# Redesigning a nanobody against PTS transporter subunit EIIB

The surface in question lay on PTS transporter subunit EIIB, from the Terrabacteria group, where several strands, a short stretch of helix and the adjoining loops came together. It offered a mixture of aliphatic side chains, polar groups and exposed backbone.

Target sequence: MRYDEMTQSVLEHVGGEVNVASVVHCATRLRFRLNDESKADTAALEATAGVIAVVTSGGQLQVVVGNDVPQAYAELGKIMNLGGDQGAGARAVAGAC

The binder was a nanobody (VHH) of 117 residues, numbered sequentially along its chain rather than by an antibody scheme.

Starting sequence: EVQLVESGGGLVQTGGSLRLSCTASGSISSFNLMGWYRQVPGTQYELVAGINSNGVIKYEDSVKGRFTISRDNAKNTLYLQMNSLKPEDTGMYYCAGFDLATDGYSWGQGTQVTVSS

The two are predicted to dock like this:
Amino acid sequence: MRYDEMTQSVLEHVGGEVNVASVVHCATRLRFRLNDESKADTAALEATAGVIAVVTSGGQLQVVVGNDVPQAYAELGKIMNLGGDQGAGARAVAGAC
Amino acid sequence: EVQLVESGGGLVQTGGSLRLSCTASGSISSFNLMGWYRQVPGTQYELVAGINSNGVIKYEDSVKGRFTISRDNAKNTLYLQMNSLKPEDTGMYYCAGFDLATDGYSWGQGTQVTVSS
Repeated sequence: MRYDEMTQSVLEHVGGEVNVASVVHCATRLRFRLNDESKADTAALEATAGVIAVVTSGGQLQVVVGNDVPQAYAELGKIMNLGGDQGAGARAVAGAC
Repeated sequence: EVQLVESGGGLVQTGGSLRLSCTASGSISSFNLMGWYRQVPGTQYELVAGINSNGVIKYEDSVKGRFTISRDNAKNTLYLQMNSLKPEDTGMYYCAGFDLATDGYSWGQGTQVTVSS
């Protein structure tokens, strides 16, 4: 699976790094809290290769990617700041739930 | 728990066709993604064709135009029509469904497809 391509598409369709307040991974899912939920394109997310489903629950947009979610999370960290500098917007919260 | 049983595999000549069936012990409409995976000896499992709960269909590039996935929710059955078969299509084919409630896959036991030259 090309997780670099998948995560680029996912980040674009959740509204970009500046729209991500936090992201964690748990079980099979990337769990996003978004600053503006209206910027998420759930149809485009569902059409993305490697995305199983998109679920909104508990103030989170959850992108289900399956058992390889740690690899997807790692690739996401290459294209957004997951636990460092706050200067570009979103601060990701690392870890499993 | 939904059990999945594949059928329709076998030995076929290059250029031939097979139709795989996957019958579920319960409703398949509850799966968020249902599809066919294959394992070529010495390789990992790869999604061949899948259909999600919204009807969006995805195919592996190497099978586009040759394979067609479909489902019949009333019969709880998923199908894979395989045309223009090639030796590289040889492998064990598995039916699988992803269920958000369990956050996991249900897998069948597989059906062997062998394509001779």

All structures and outcomes described here were computed, and none was measured. Each design was built on the best one so far, called the working design, and compared with it. The starting nanobody, which held that role first, could not be placed on the target with confidence.

## Design 1: L33K+Y105F

Here L33K+Y105F was examined, and predicted binding was diminished. The changes put a positive charge at a hydrophobic CDR1 position and removed a hydroxyl from CDR3. Neither parent nor variant had a reliable pose, so contacts could not explain the loss.

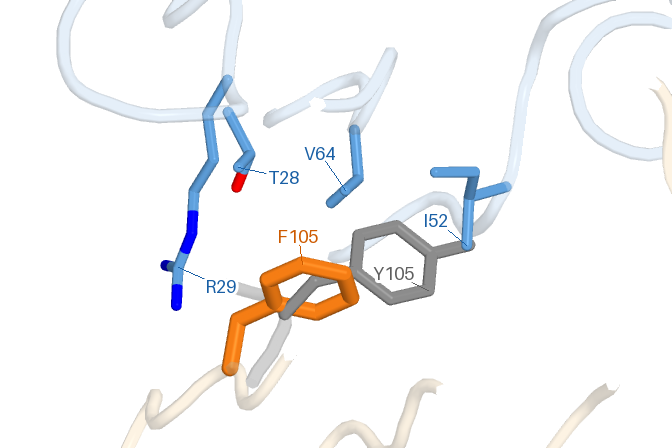
Y105F near target Thr28, Arg29, Ile52 and Val64, with the old binder laid onto the new pose, the old side chain gray, the new one orange and target residues blue. These views use one predicted model apiece and draw its polar contacts as dashes; the text counts only contacts that most of the models share.

## Design 2: L33I+L100V

Modelling L33I+L100V suggested poorer binding. Leucines in CDR1 and CDR3 became beta-branched residues, which stay hydrophobic but carry their bulk nearer the backbone. The nanobody's position remained uncertain, and the pair was dropped.

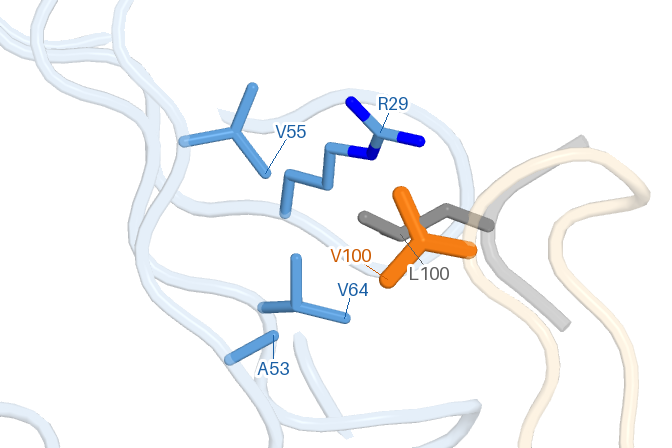
L100V with target Arg29, Ala53, Val55 and Val64.

## Design 3: N32R+D103S

The model suggested that N32R+D103S hindered recognition of the target. An arginine in CDR1 and the removal of an acid from CDR3 made the binder more positive, but no dependable pose emerged to show whether charge mattered.

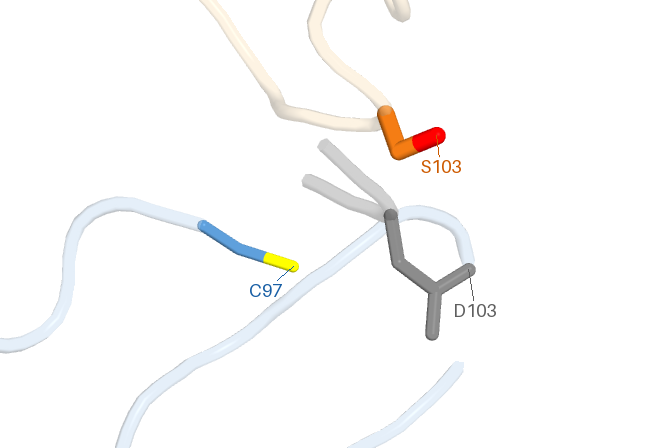
D103S near target Cys97, with the old binder laid onto the new pose.

## Design 4: A101E

Judged against the working design, A101E made about no difference to predicted binding. A small CDR3 side chain became longer and acidic, and the placement stayed unresolved. Binder Ala101 was retained.

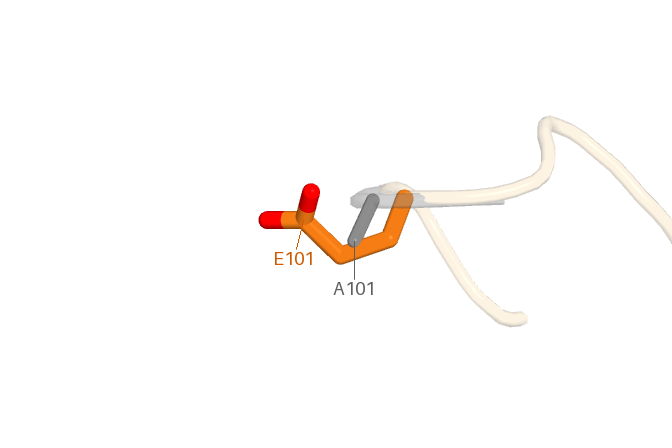
A101E, with no target residue close enough to draw.

## Design 5: N54K+D103G

The predicted interface for N54K+D103G was worse than that of the working design. CDR2 gained a positive charge, while CDR3 exchanged an acid for flexible glycine. There were no trustworthy contacts to interpret, and neither change was kept.

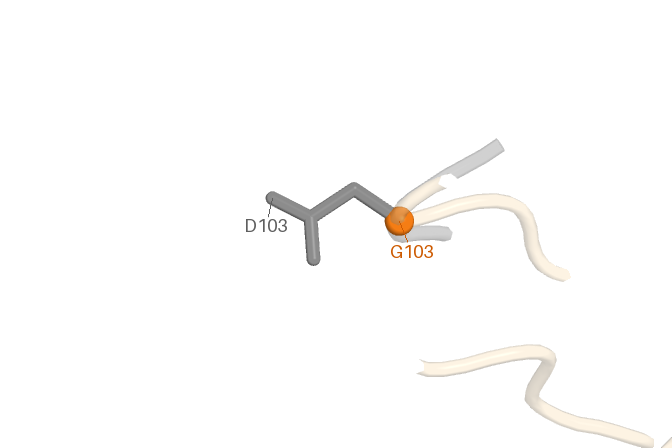
D103G, with the old binder laid onto the new pose and no target residue near enough to draw.

## Design 6: L33I+D103G

When L33I+D103G was examined, computed binding fell, again without a settled pose. Both changes had appeared in other unfavorable pairs, but neither had been tested alone. The starting sequence remained the working design.

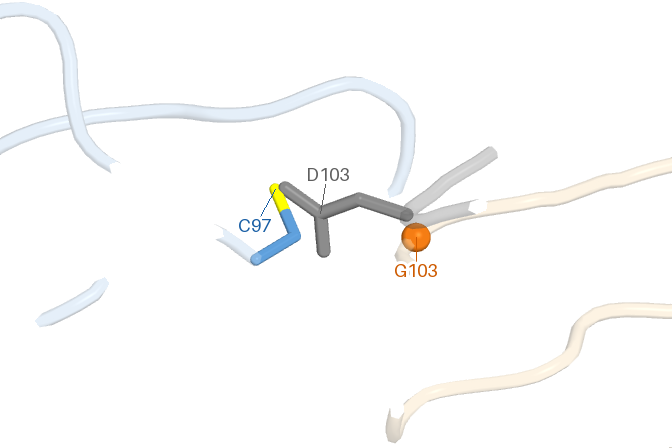
D103G near target Cys97, with the old binder laid onto the new pose.

## Design 7: I57L+D99S

Modelling I57L+D99S suggested better binding, and the nanobody now took up a defined position. Neither binder Leu57 in CDR2 nor Ser99 in CDR3 touched the target consistently. The benefit may have been indirect, perhaps through loop shape or the removal of a charge. Both changes were carried forward.

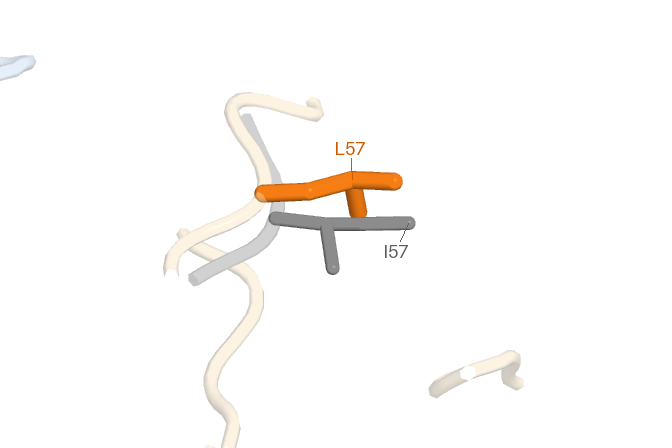
I57L, with no target residue close enough to draw.

## Design 8: N52L+S53A

The model suggested that N52L+S53A enhanced recognition. In CDR2, binder Asn52 had only grazed target Glu46 and Ile52, whereas the new leucine packed against target Ile52. Binder position 53 made no lasting contact before or after. Matching two aliphatic side chains was a plausible source of the gain, although the changes were not separated. Both joined the working design.

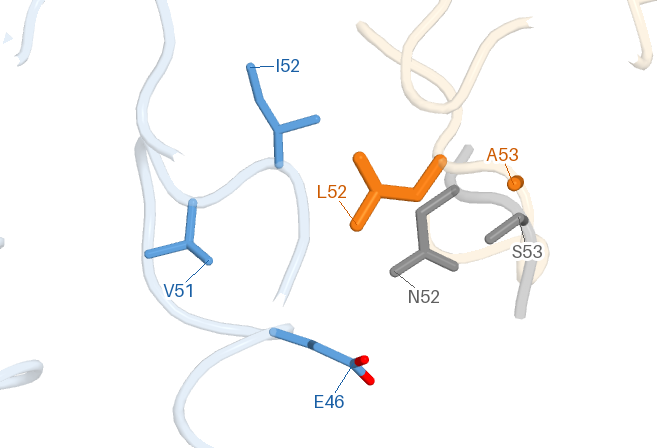
N52L+S53A with target Glu46, Val51 and Ile52.

## Design 9: N32F+Y105W

Relative to the working design, N32F+Y105W gave far weaker predicted binding, and the pose became uncertain. Binder Asn32 had only brushed target Ile52, but binder Tyr105 had rested on target Gly66 and Asn67 and hydrogen-bonded to the Asn67 backbone. Tryptophan, larger and lacking the hydroxyl, may have fitted that loop poorly, though the added bulk in CDR1 could also have interfered.

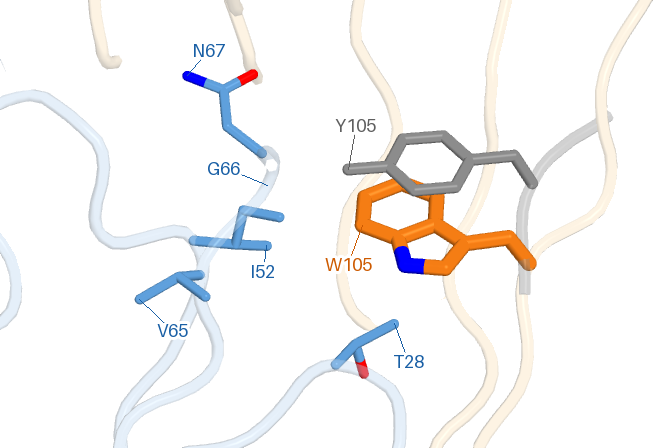
Y105W with target Thr28, Ile52, Val65, Gly66 and Asn67.

## Design 10: N32V+D103Q

The modelled interface for N32V+D103Q was far worse than the working design's, with no reliable placement. Binder Asp103 had formed a salt bridge with target Arg29, besides packing against and hydrogen-bonding to target Thr28. Neutral glutamine cannot supply that charge pairing, which probably mattered more than the light touch of binder Asn32 on target Ile52.

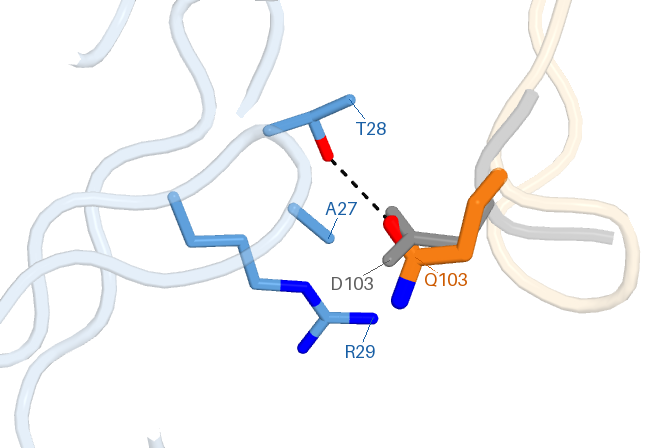
D103Q with target Ala27, Thr28 and Arg29.

## Design 11: L33P+F98Y

Here L33P+F98Y was examined, and predicted binding dropped sharply as the pose lost definition. Binder Leu33 had leaned on target Ile52, and binder Phe98 on target Thr28, Ile52 and Val64. Proline may have distorted CDR1, or the tyrosine hydroxyl may have been costly to bury in this largely nonpolar patch. The pair was discarded.

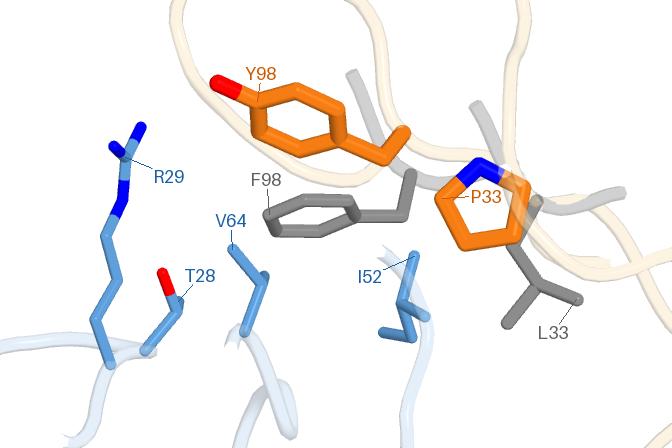
L33P+F98Y laid onto the earlier design's pose, with target Thr28, Arg29, Ile52 and Val64.

## Design 12: V56I

Modelling V56I suggested better binding. Binder Val56 in CDR2 had made no consistent contact, while isoleucine packed against Glu46 in the target's helix. One extra carbon apparently provided the necessary reach. This single change entered the working design.

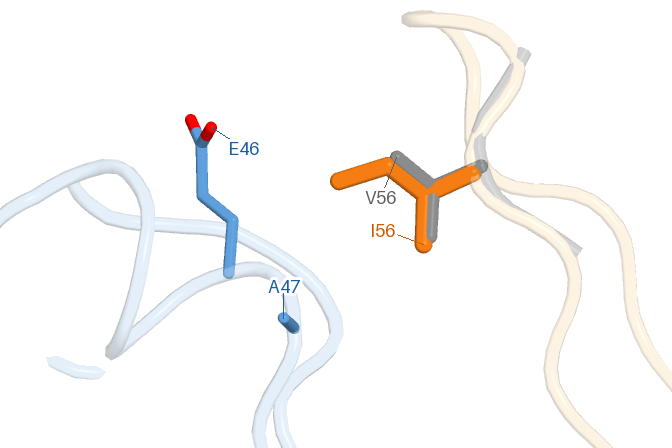
V56I with target Glu46 and Ala47.

## Design 13: K58R+L100M

The model suggested that K58R+L100M enhanced recognition. In CDR2, binder Arg58 kept the lysine's hydrogen bonds to the backbone of target Glu46, Thr48 and Val51, and added packing against Ala49. Its broad guanidinium group, with several donors, is well suited to clustered carbonyls. In CDR3, binder Met100 kept the leucine's contact with target Val55, gave up Val64, and hydrogen-bonded through its own backbone to target Arg29.

Elsewhere, the packing of binder Asp103 shifted from target Thr28 to Ala27, and target Glu46 lost a hydrogen bond from binder Asn54 and its packing with binder Ile56. The net gain could not be assigned to either change, and both were kept.

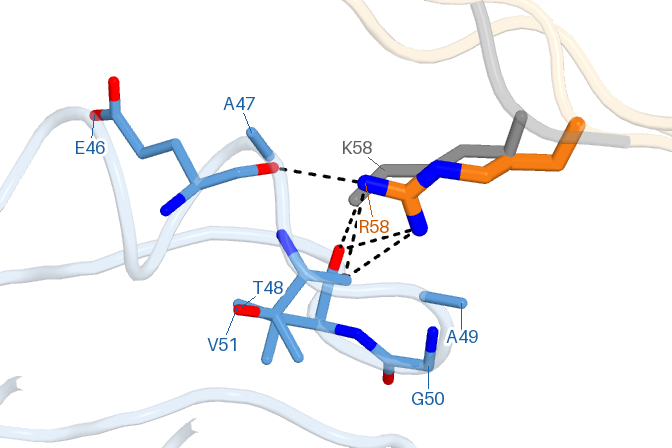
K58R with the target stretch from Glu46 to Val51.

## Design 14: M100F+Y105T

Judged against the working design, M100F+Y105T greatly diminished expected binding and left the placement unresolved. A rigid phenyl ring may not have fitted where binder Met100 met target Arg29 and Val55. Threonine was also probably too short to replace binder Tyr105 against target Gly66 and Asn67.

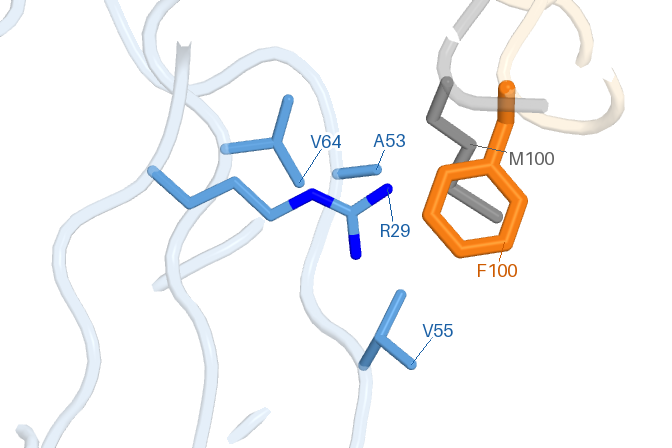
M100F laid onto the earlier design's pose, with target Arg29, Ala53, Val55 and Val64.

## Design 15: R58M+M100L

The predicted interface for R58M+M100L was far worse than that of the working design. Binder Met58 merely grazed target Gly50, losing the arginine's backbone hydrogen bonds and its packing on target Ala49. Binder Leu100 met target Val64 instead of Arg29 and Val55, and binder Asp103 no longer packed against target Ala27. Since Leu100 had served in earlier working designs, the missing hydrogen-bond donors at position 58 were the likelier main cause.

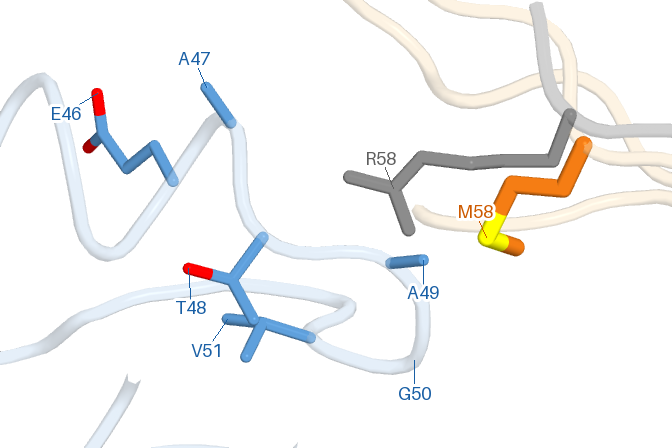
R58M with the target stretch from Glu46 to Val51.

## Design 16: I56P+F98L

When I56P+F98L was examined, computed binding fell steeply and no dependable pose remained. Binder Ile56 had by then only skimmed target Glu46 and Ala47, but proline could have bent CDR2 near Arg58. Leucine may also have covered target Thr28, Ile52 and Val64 less fully than the ring of binder Phe98.

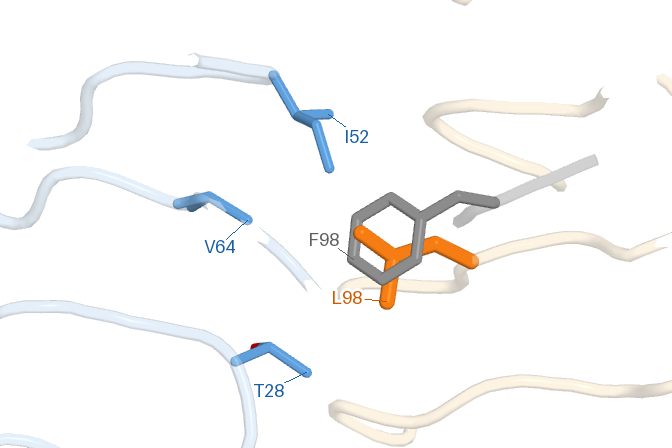
F98L with target Thr28, Ile52 and Val64.

## Design 17: R58K+Y105T

Modelling R58K+Y105T suggested far poorer binding, with an uncertain pose. Binder Lys58 had previously bonded to the same stretch of target backbone as arginine, so suspicion fell mainly on removing binder Tyr105 from target Gly66 and Asn67. Design 14 agreed with that inference, although Y105T was not tested alone.

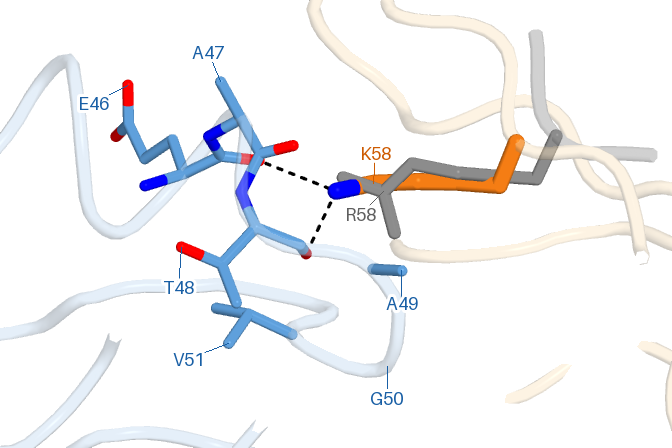
R58K with the target stretch from Glu46 to Val51.

## Design 18: L52I+R58N

The model suggested that L52I+R58N severely hindered recognition. Isoleucine at binder position 52 still packed against target Ile52. Binder Asn58, however, only brushed target Ala49 and Gly50, and the hydrogen bonds to the target backbone disappeared. Asparagine is polar but was probably too short to reach. Neither change was adopted.

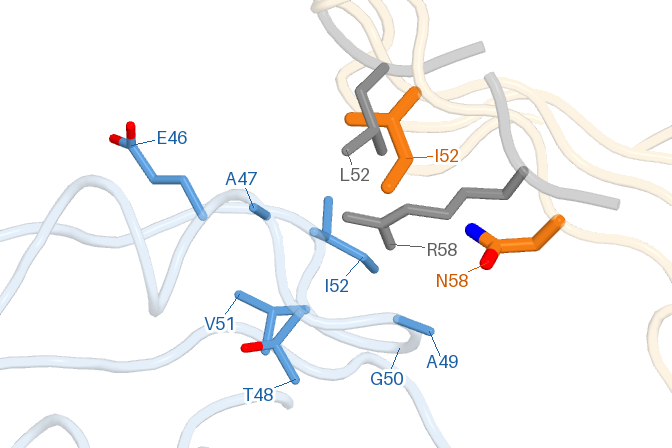
L52I+R58N with the target stretch from Glu46 to Ile52.

## The resulting nanobody

Design 13 was the best overall, carrying N52L+S53A+V56I+I57L+K58R+D99S+L100M. Its interface was modelled with confidence, and its predicted binding was far better than that of the starting nanobody.

Final sequence: EVQLVESGGGLVQTGGSLRLSCTASGSISSFNLMGWYRQVPGTQYELVAGILANGILRYEDSVKGRFTISRDNAKNTLYLQMNSLKPEDTGMYYCAGFSMATDGYSWGQGTQVTVSS

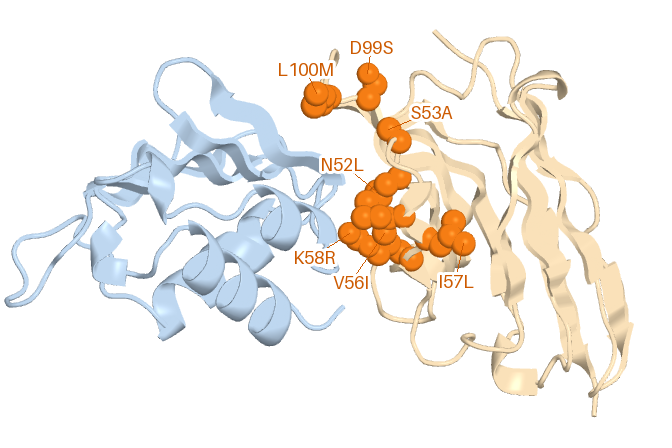
The whole final complex, with the target pale blue, the binder pale orange and the side chains that differ from the start as orange spheres.

## What this target wanted from a binder

The predictions favored a hydrophobic centre around target Ile52, covered by binder Leu33, Leu52 and Phe98, with the phenyl ring extending to target Thr28 and Val64. Beside it, flexible binder Met100 lay against target Val55 while its backbone bonded to target Arg29.

Around that centre, the models favored three polar anchors. Binder position 58 called for a long hydrogen-bond donor, arginine in the best design, to reach the backbone of target Glu46, Thr48 and Val51. Position 103 suited an aspartate, paired with target Arg29 and Thr28, and position 105 a tyrosine, laid against target Gly66 and Asn67. Binder Ala53, Ile56, Leu57 and Ser99 arrived with predicted gains despite making little or no contact in the final complex.

The predictions argued against a short or nonpolar residue at binder position 58, a neutral one at 103, replacement of Phe98 or Tyr105, and proline at 33 or 56. Each warning came from paired changes, so the individual costs remained inferences.